The target was an acyl carrier protein from the Bacillota, possibly one domain of a longer chain. Proteins of this family are small helical carriers that ferry growing acyl chains between enzymes. The binder was a nanobody, a single antibody domain that meets its target mainly through three loops, CDR1, CDR2 and CDR3. Residues in both proteins are numbered sequentially along the chains shown, not by an antibody scheme.

Target sequence: MRNKILQILKENVFELLNKDIDENTKLISTGYLESFDVINLITLFEKEFNIDIKLEEIELSSFETVIAMEELIKYYVK

The site combined two kinds of surface. Target residues Val38, Ile39, Ile42, Leu55, Leu60 and Phe63, on helices, offered greasy side chains, joined by Ile53 and Ile58 in loops. Around them lay acidic residues, Glu46, Asp52, Glu56, Glu57 and Glu59, with Lys47 as a basic neighbor. Ser35, Thr43 and Asn50 added small or polar surface.

Starting nanobody: QVQLVESGGGLVQAGGSLRLSCGASGTTSRIAFLGWYRQASGKQRELVASIFLPSFTEYADSVKGRFTISRDNAKNTVYLQMNSLKPEDTAVYYCKAQVIRSGELYDYWGQGTQVTVSS

Predicted starting complex, target first:
Amino acid sequence: MRNKILQILKENVFELLNKDIDENTKLISTGYLESFDVINLITLFEKEFNIDIKLEEIELSSFETVIAMEELIKYYVK
Amino acid sequence: QVQLVESGGGLVQAGGSLRLSCGASGTTSRIAFLGWYRQASGKQRELVASIFLPSFTEYADSVKGRFTISRDNAKNTVYLQMNSLKPEDTAVYYCKAQVIRSGELYDYWGQGTQVTVSS
């Protein structure tokens, strides 16, 4: 799961194309992810993992790291 | 299949206030972004204020401290409270929504409402 999330980030977030990031890299507080990126990532995660994320329950902290994103996705995967 | 209808525009004197409303209808449970843009005559459309996801707000520097965006989820309505208005706030104000549906992102725009601030 983590490697797929890293792949999606590197392929779809312009700021990250040439960055060497890992599962603990801060992505929101650094400014690497903007609001457009977060919205786009939600659509990509729903498609990739076949899940339906409840937008009213999302916290921005869920996109701070790949570990946080994995926890978000695992909450919806069954 | 989201429709956006703006209201609340009009003529106001400098220093005055207006409240814009944007009512969203249709399939509204998947709205990830609601924002206000404005376009003055001869200028490019610019973001004024937005709410994305449930509660994260952003403001243009030129309106920060004077304008407040808010959302009423029960009415599927977003508001822009515009205080201490200046002639340079004169523009057509547009509501925008971004909706997530089946892993795709869809943009919807309202028709716009004119705001005119006289000195």

In the starting model, the binder's Phe52, Leu53 and Phe56 (CDR2) and Ile100 and Leu105 (CDR3) covered much of the greasy surface, helped by Ala32 and Phe33 (CDR1). Arg30 and Glu104 supplied charged contacts, and Pro54 lay against the target's Glu56. The binding verdicts below rest on scores computed from predicted structures, so neither the structures nor the outcomes were measured.

## Step 1: E104H

Glu104, in CDR3, formed a salt bridge with the target's Lys47. The mutation replaced its acidic side chain with histidine. The E104H variant showed roughly unchanged binding in the prediction, and the running best stayed as it was. His104 made only slight contact with the target's Thr43, while the binder's Arg30 gained contact with the target's Leu55. The salt bridge to Lys47 therefore appeared to contribute little that the model could not do without.

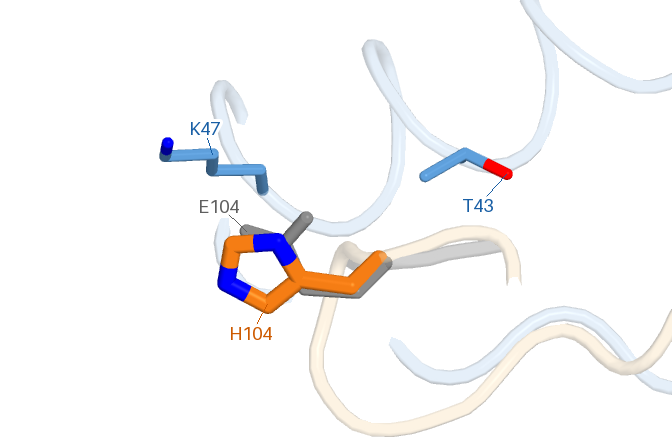
E104H, with the old side chain in gray, the new one in orange and the target's Thr43 and Lys47 in blue. These views use one predicted model apiece and draw its polar contacts as dashes; only those that persist from model to model count as bonds in the text.

## Step 2: I100T

Ile100, also in CDR3, sat against the target's Ile42, Thr43 and Leu55. Threonine is smaller and more polar. The predicted outcome of I100T for engagement of the target was a loss, and the mutation was not carried forward. The model gave no dependable placement for Thr100, so its contacts could not be read. A likely reason is that threonine offered less greasy surface to Ile42 and Leu55.

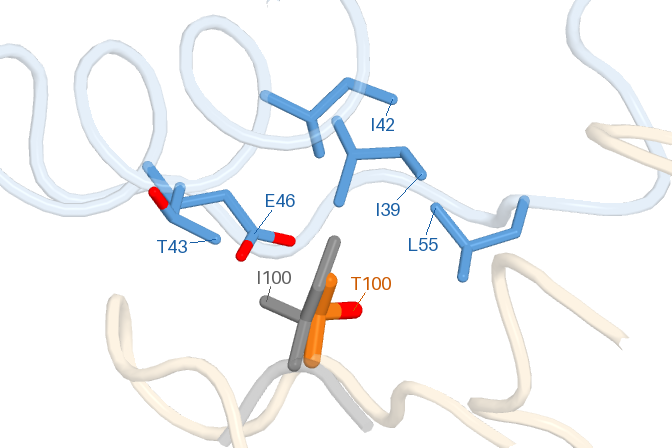
I100T beside the target's Ile39, Ile42, Thr43, Glu46 and Leu55.

## Step 3: R30S

Arg30, in CDR1, made a salt bridge with the target's Glu46, and its side chain hydrogen-bonded to the backbone of the target's Ile53. Serine is short and uncharged. Incorporating R30S was not predicted to alter affinity appreciably, and the running best was kept. Ser30 had only a light contact with the target's Leu55. Elsewhere, the backbone of the binder's Gly103 gained a hydrogen bond to Glu46, and the binder's Glu104 lay against Lys47. These new contacts may have made up for the lost charge pairing.

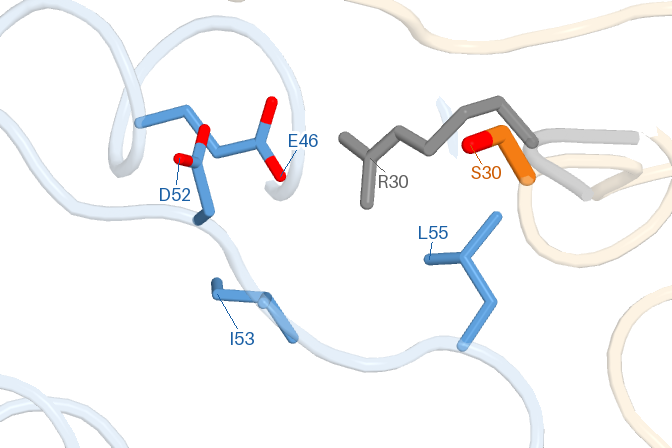
R30S near the target's Glu46, Asp52, Ile53 and Leu55.

## Step 4: F52L, P54L and E58N

Three CDR2 mutations were made together. Phe52 covered the target's Ser35, Val38, Ile39 and Leu60; Pro54 touched Glu56; and Glu58 made marginal contact with Ser35. Entry for F52L, P54L and E58N: relative to the running best, predicted binding deteriorated. The set was dropped. None of the three new residues had a trustworthy position in the model, so the contacts do not explain the loss. Nor can it be assigned to any one mutation.

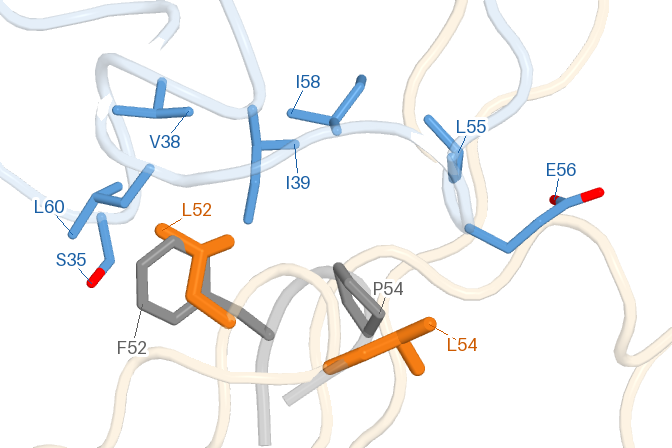
F52L and P54L, with the target's Ser35, Val38, Ile39, Glu56 and Leu60 among the residues drawn.

## Step 5: F56N

Phe56, in CDR2, rested against the target's Leu60. Asparagine replaced the aromatic ring with a smaller, polar side chain. The F56N variant's predicted engagement with the target likely remained steady, and the running best was unchanged. Asn56 still touched Leu60. An aromatic ring thus seemed unnecessary for keeping this contact.

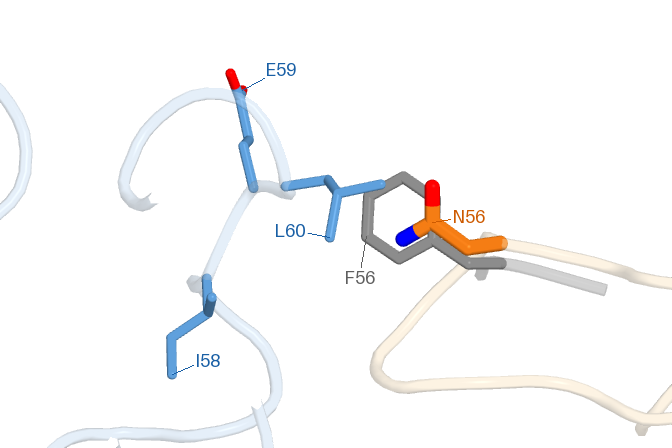
F56N near the target's Ile58, Glu59 and Leu60.

## Step 6: I31T

Ile31, in CDR1, only brushed the target's Leu55. Threonine made the side chain more polar at this edge of the interface. Predicted affinity of the binder for the target following I31T, with the running best as reference, was about maintained. The earlier design stayed in place. Thr31 kept the same faint contact with Leu55, which suggests that a side chain with so little contact had little influence.

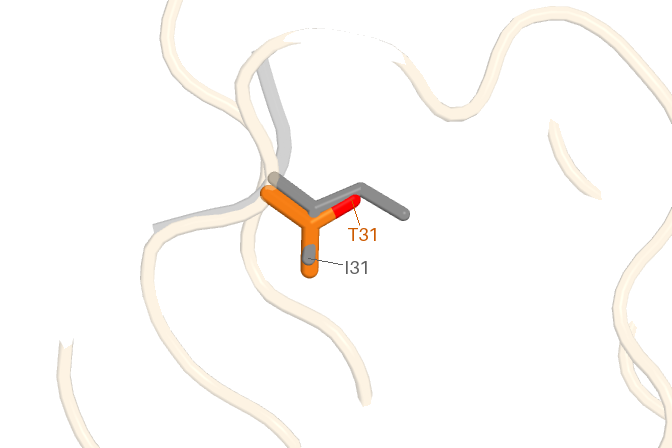
I31T, with no target residue close enough to be drawn.

## Step 7: F52P, L53M and F56Y

This step changed three CDR2 residues that faced greasy target surface. Phe52 covered Ser35, Val38, Ile39 and Leu60; Leu53 touched Ile42 and Ile58; and Phe56 met Leu60. The F52P, L53M and F56Y variant showed poorer binding in the prediction, and the running best was retained. No reliable pose emerged for the new residues. Proline restricts the backbone and may have disturbed the loop, but the three mutations were not separated.

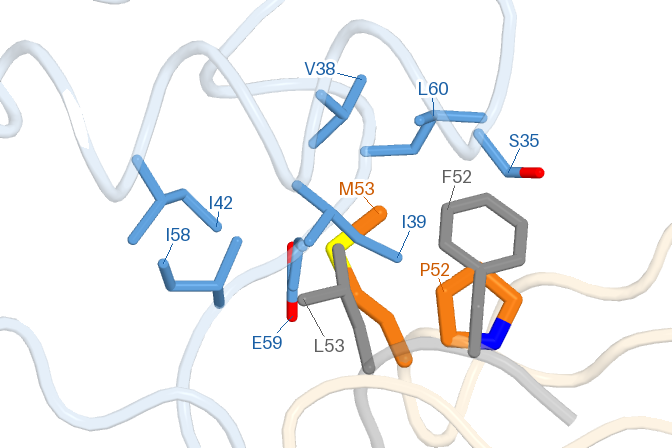
F52P and L53M, with the target's Ser35, Val38, Ile39, Ile42 and Ile58 among the residues drawn.

## Step 8: F52L, F56I and G103L

Two CDR2 mutations were combined with one in CDR3. Phe52 and Phe56 had the target contacts already described, while Gly103 lay at the margin of Thr43, Glu46 and Lys47. The predicted outcome of F52L, F56I and G103L for engagement of the target was a loss, and the set was set aside. The model did not place the three replacements with confidence. With no contacts to compare, the cause remained open.

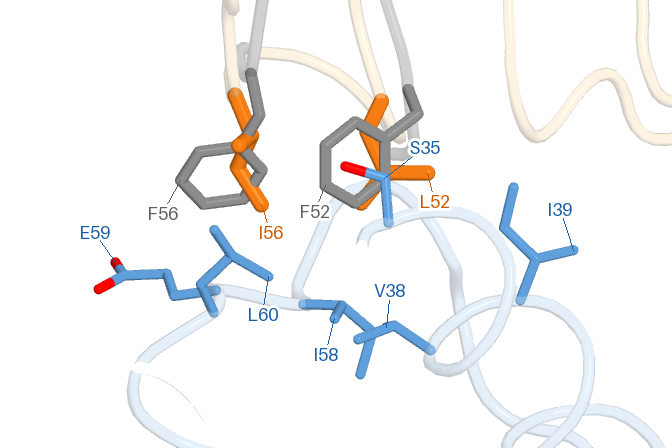
F52L and F56I near the target's Ser35, Val38, Ile39, Ile58, Glu59 and Leu60.

## Step 9: P54R

Pro54, in CDR2, touched the target's Glu56. The mutation put a long, positively charged arginine in its place. Incorporating P54R was predicted to boost affinity by a large margin, and the variant became the running best. Arg54 made contact with Glu56, Glu57 and Glu59 and formed a salt bridge with Glu59. The backbone at position 54 also hydrogen-bonded to the backbone of Ile58, and the binder's Ser55 gained a hydrogen bond to Glu59. Phe33's contact with Ile39 and Glu104's salt bridge with Lys47 were lost. The likely reason for the gain is the match between arginine's positive charge and this acidic patch.

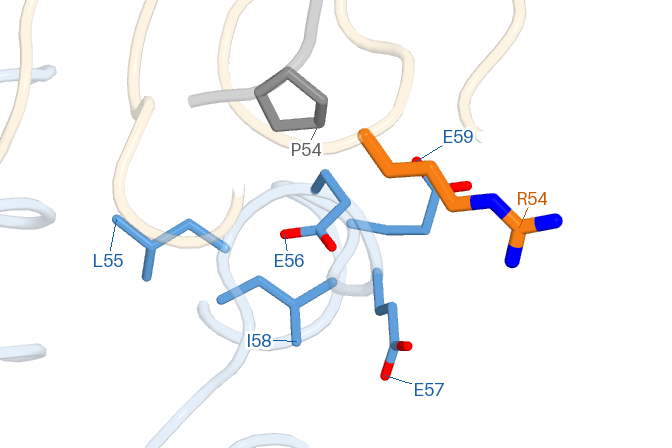
P54R beside the target's Leu55, Glu56, Glu57, Ile58 and Glu59.

## Step 10: F52L, F56Y and G103Y

Starting from the Arg54 design, three mutations were tried together. Phe52 still covered Ser35, Val38, Ile39 and Leu60, Phe56 touched Leu60, and Gly103 had slight contact with Thr43. Entry for F52L, F56Y and G103Y: relative to the running best, predicted binding persisted about unchanged, so the Arg54 design remained the reference. Leu52 kept all its contacts except Leu60, Tyr56 stayed on Leu60, and Tyr103 reached Glu46 and Lys47. The binder's Ala32 and Phe33 gained contact with Ile39, and Leu53 with Ile42. Against this, Arg54 lost its contacts with Glu56 and Glu57 and the backbone bond to Ile58. Gains and losses may have offset each other.

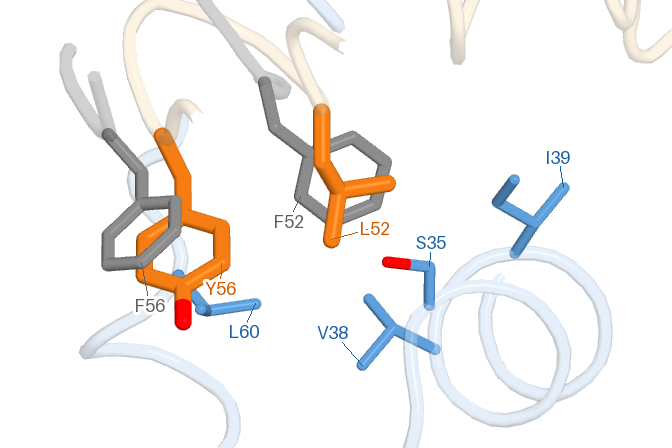
F52L and F56Y near the target's Ser35, Val38, Ile39 and Leu60.

## Step 11: F56Y, T57K and G103Y

Here Phe52 was left alone. Phe56 touched Leu60, Thr57 had no steady contact with the target, and Gly103 grazed Thr43. The F56Y, T57K and G103Y variant's predicted engagement with the target likely remained steady, with no change to the running best. Tyr56 held on to Leu60, and Lys57 still lacked a steady contact. Tyr103 lay against Thr43, Glu46 and Lys47, as its larger side chain would allow, but this added contact brought no clear predicted gain.

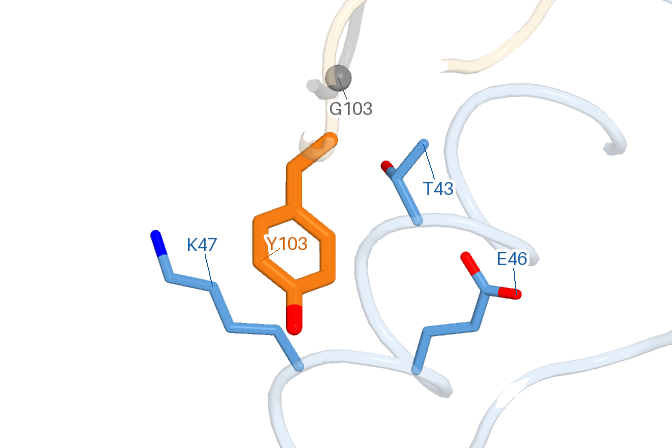
G103Y beside the target's Thr43, Glu46 and Lys47.

## Step 12: F52L, T57K and G103Y

This combination kept Phe56 and changed Phe52, Thr57 and Gly103, whose contacts in the running best were as before. Predicted affinity of the binder for the target following F52L, T57K and G103Y, with the running best as reference, was about maintained, and the variant was not adopted. Leu52 touched only Ser35 and Ile39, Lys57 made no steady contact, and Tyr103 met Glu46 and Lys47. Ala32 and Phe33 gained Ile39, Leu53 gained Ile42, and Arg54 lost Glu57. Again, new contacts may have balanced those given up.

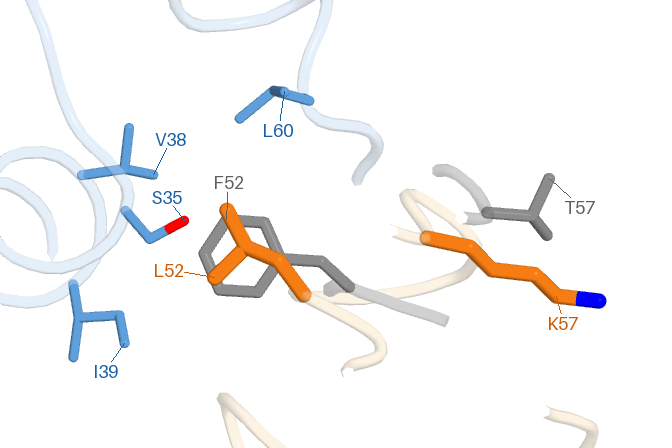
F52L and T57K near the target's Ser35, Val38, Ile39 and Leu60.

## Step 13: R30H, L53Y and I100M

One residue changed in each loop. In the running best, Arg30 formed salt bridges with the target's Glu46 and Asp52, and its side chain hydrogen-bonded to the backbone of Ile53. Leu53 touched Ile58 and Leu60, and Ile100 touched Ile39 and Leu55. The R30H, L53Y and I100M variant showed far poorer binding in the prediction and was discarded. None of the replacements had a dependable pose. Three well-connected residues had changed at once, so the loss could not be traced to one of them.

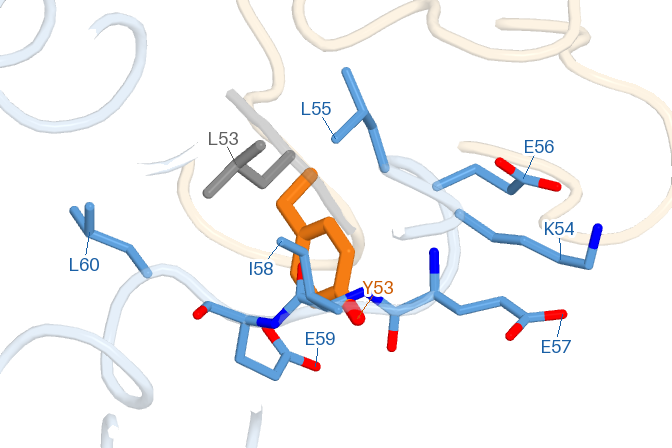
L53Y, laid onto the earlier design's pose, with the target's Glu56, Ile58 and Leu60 among the residues drawn.

## Step 14: R101L, G103Y and L105V

All three mutations fell in CDR3. Arg101 had no steady target contact, Gly103 lightly touched Thr43, and Leu105 rested on Ile39. The predicted outcome of R101L, G103Y and L105V for engagement of the target was an improvement, and the variant became the running best. Leu101 still made no steady contact, Tyr103 lay against Glu46 and Lys47, and Val105 stayed on Ile39. The binder's Ala32 and Gln98 gained Ile39, and Ile100 gained Thr43. This broader contact may account for the gain, though no single mutation could be credited.

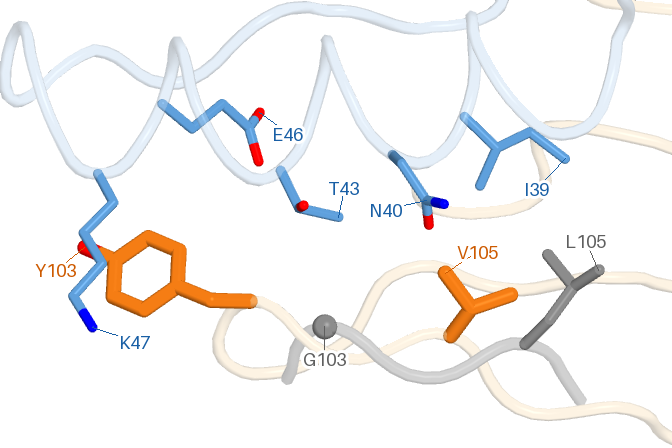
G103Y and L105V near the target's Ile39, Asn40, Thr43, Glu46 and Lys47.

## Step 15: S29R, F52L and T57K

Ser29, in CDR1, lay at the fringe of Leu55 and Glu56. Phe52 covered Ser35, Val38, Ile39 and Leu60, and Thr57 had no steady contact. Incorporating S29R, F52L and T57K was predicted to boost affinity, and the variant became the running best. Arg29 still had only marginal contact with Leu55 and Glu56, and Lys57 had none that was steady. Leu52 kept Ser35, Ile39 and Leu60 but gave up Val38, while the neighboring Leu53 gained Ile42 and Phe63. The added positive charges may have suited a target rich in acidic residues, but the contacts did not settle which mutation mattered.

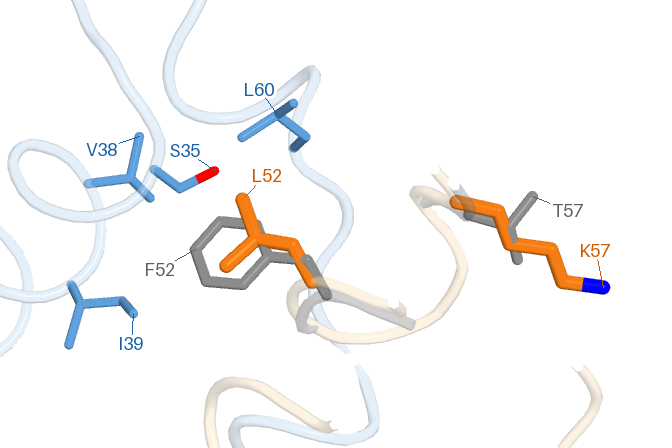
F52L and T57K near the target's Ser35, Val38, Ile39 and Leu60.

## Step 16: L52G, R54K and F56W

Three CDR2 positions changed again. Leu52 touched Ser35, Ile39 and Leu60. Arg54 held Glu56, Glu57 and Glu59, including the Glu59 salt bridge, and its backbone was bonded to that of Ile58. Phe56 rested on Leu60. Entry for L52G, R54K and F56W: relative to the running best, predicted binding deteriorated sharply, and the set was rejected. No new residue was placed reliably. Glycine removed the greasy side chain at position 52, a plausible contributor, but the mutations were not tested apart.

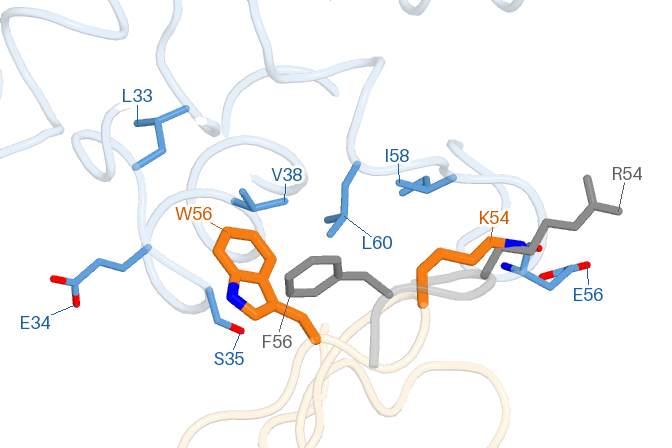
R54K and F56W, with the target's Ser35, Val38, Glu56, Ile58 and Leu60 among the residues drawn.

## Step 17: R29S, R54L and Q98E

Arg29 lay at the fringe of Leu55 and Glu56, Arg54 had the acidic contacts just described, and Gln98, in CDR3, touched Ile39. The R29S, R54L and Q98E variant's predicted engagement with the target likely faded, and the running best stood. Ser29 and Glu98 kept their predecessors' contacts. Leu54 retained only Glu56, and Ser55 lost its hydrogen bond to Glu59. Leu52 exchanged Leu60 for Val38, Leu53 lost Phe63, and Phe33 gained Ile39. The loss of positive charge near the acidic patch probably hurt, although the step did not isolate R54L.

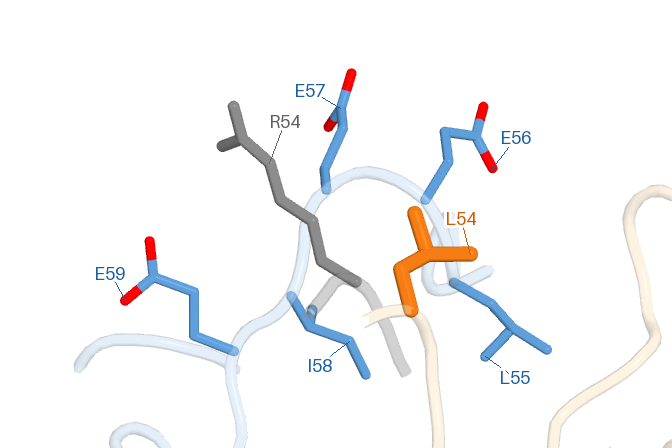
R54L beside the target's Leu55, Glu56, Glu57, Ile58 and Glu59.

## Step 18: R29Y

Arg29 was changed alone, from its marginal position near Leu55 and Glu56. Tyrosine brought an aromatic ring and no positive charge. Predicted affinity of the binder for the target following R29Y, with the running best as reference, was about maintained, and Arg29 was kept. Tyr29 had the same slight contacts. The charge at this position therefore seemed not to be critical.

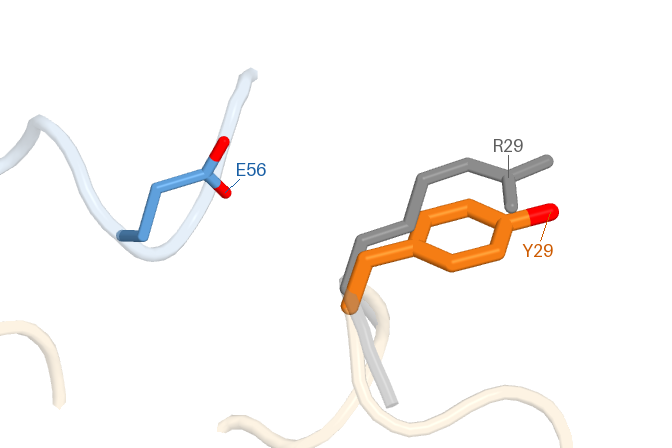
R29Y near the target's Glu56.

## Step 19: S55Y

Ser55, in CDR2, formed a hydrogen bond to the target's Glu59. Tyrosine is much larger. The S55Y variant showed far poorer binding in the prediction, and the running best was left unchanged. Tyr55 had only slight contact with Glu56 and Ile58, and the bond to Glu59 was gone. Arg54 lost Glu57, Leu53 lost Phe63, and Leu52 exchanged Leu60 for Val38. Phe33 gained Ser35 and Ile39, evidently without compensating. The bulk of tyrosine probably fitted poorly where serine had been.

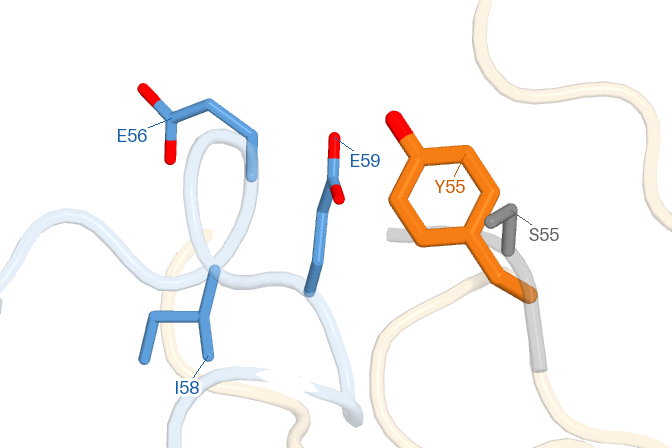
S55Y beside the target's Glu56, Ile58 and Glu59.

## The final design and what the target wants

The overall best was the design reached at step 15. It carried S29R, F52L, P54R, T57K, R101L, G103Y and L105V, and was predicted to bind far better than the starting nanobody.

Final nanobody: QVQLVESGGGLVQAGGSLRLSCGASGTTRRIAFLGWYRQASGKQRELVASILLRSFKEYADSVKGRFTISRDNAKNTVYLQMNSLKPEDTAVYYCKAQVILSYEVYDYWGQGTQVTVSS

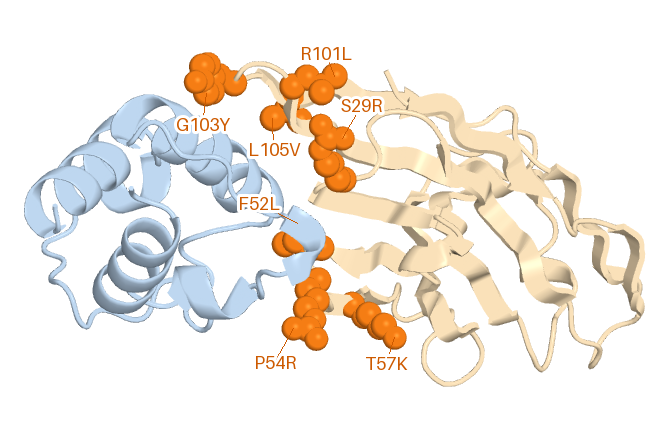
The whole final complex, with the target in pale blue, the binder in pale orange and the side chains that differ from the start as orange spheres.

The clearest lesson lay at position 54. The predictions favored arginine there, facing the target's Glu56, Glu57 and Glu59. Leucine and lysine at this position appeared only in losing combinations, so their own effects remained uncertain. Next to it, the predictions favored a small polar residue: serine 55 could bond to Glu59, and tyrosine in its place was strongly disfavored.

The greasy center called for matching side chains. Ile100 suited Ile39, Ile42 and Leu55, and threonine alone weakened predicted binding. At position 52, leucine was acceptable in several combinations once Arg54 was present, whereas proline and glycine occurred only in losing sets. Leu53 was best left alone on present evidence, since its replacements were never tested singly. Position 56 was more tolerant: asparagine was neutral by itself, and tyrosine was neutral in two combinations.

At position 103, tyrosine repeatedly reached Glu46 and Lys47, but it accompanied a gain only once, alongside other mutations. Val105 kept the contact with Ile39 in that same set.

Not every charged contact proved essential. Replacing Arg30 or Glu104 alone changed little in the starting design, and position 29 accepted either arginine or tyrosine. The predictions favored, above all, positive charge against the acidic patch, greasy side chains over the center and little bulk at position 55.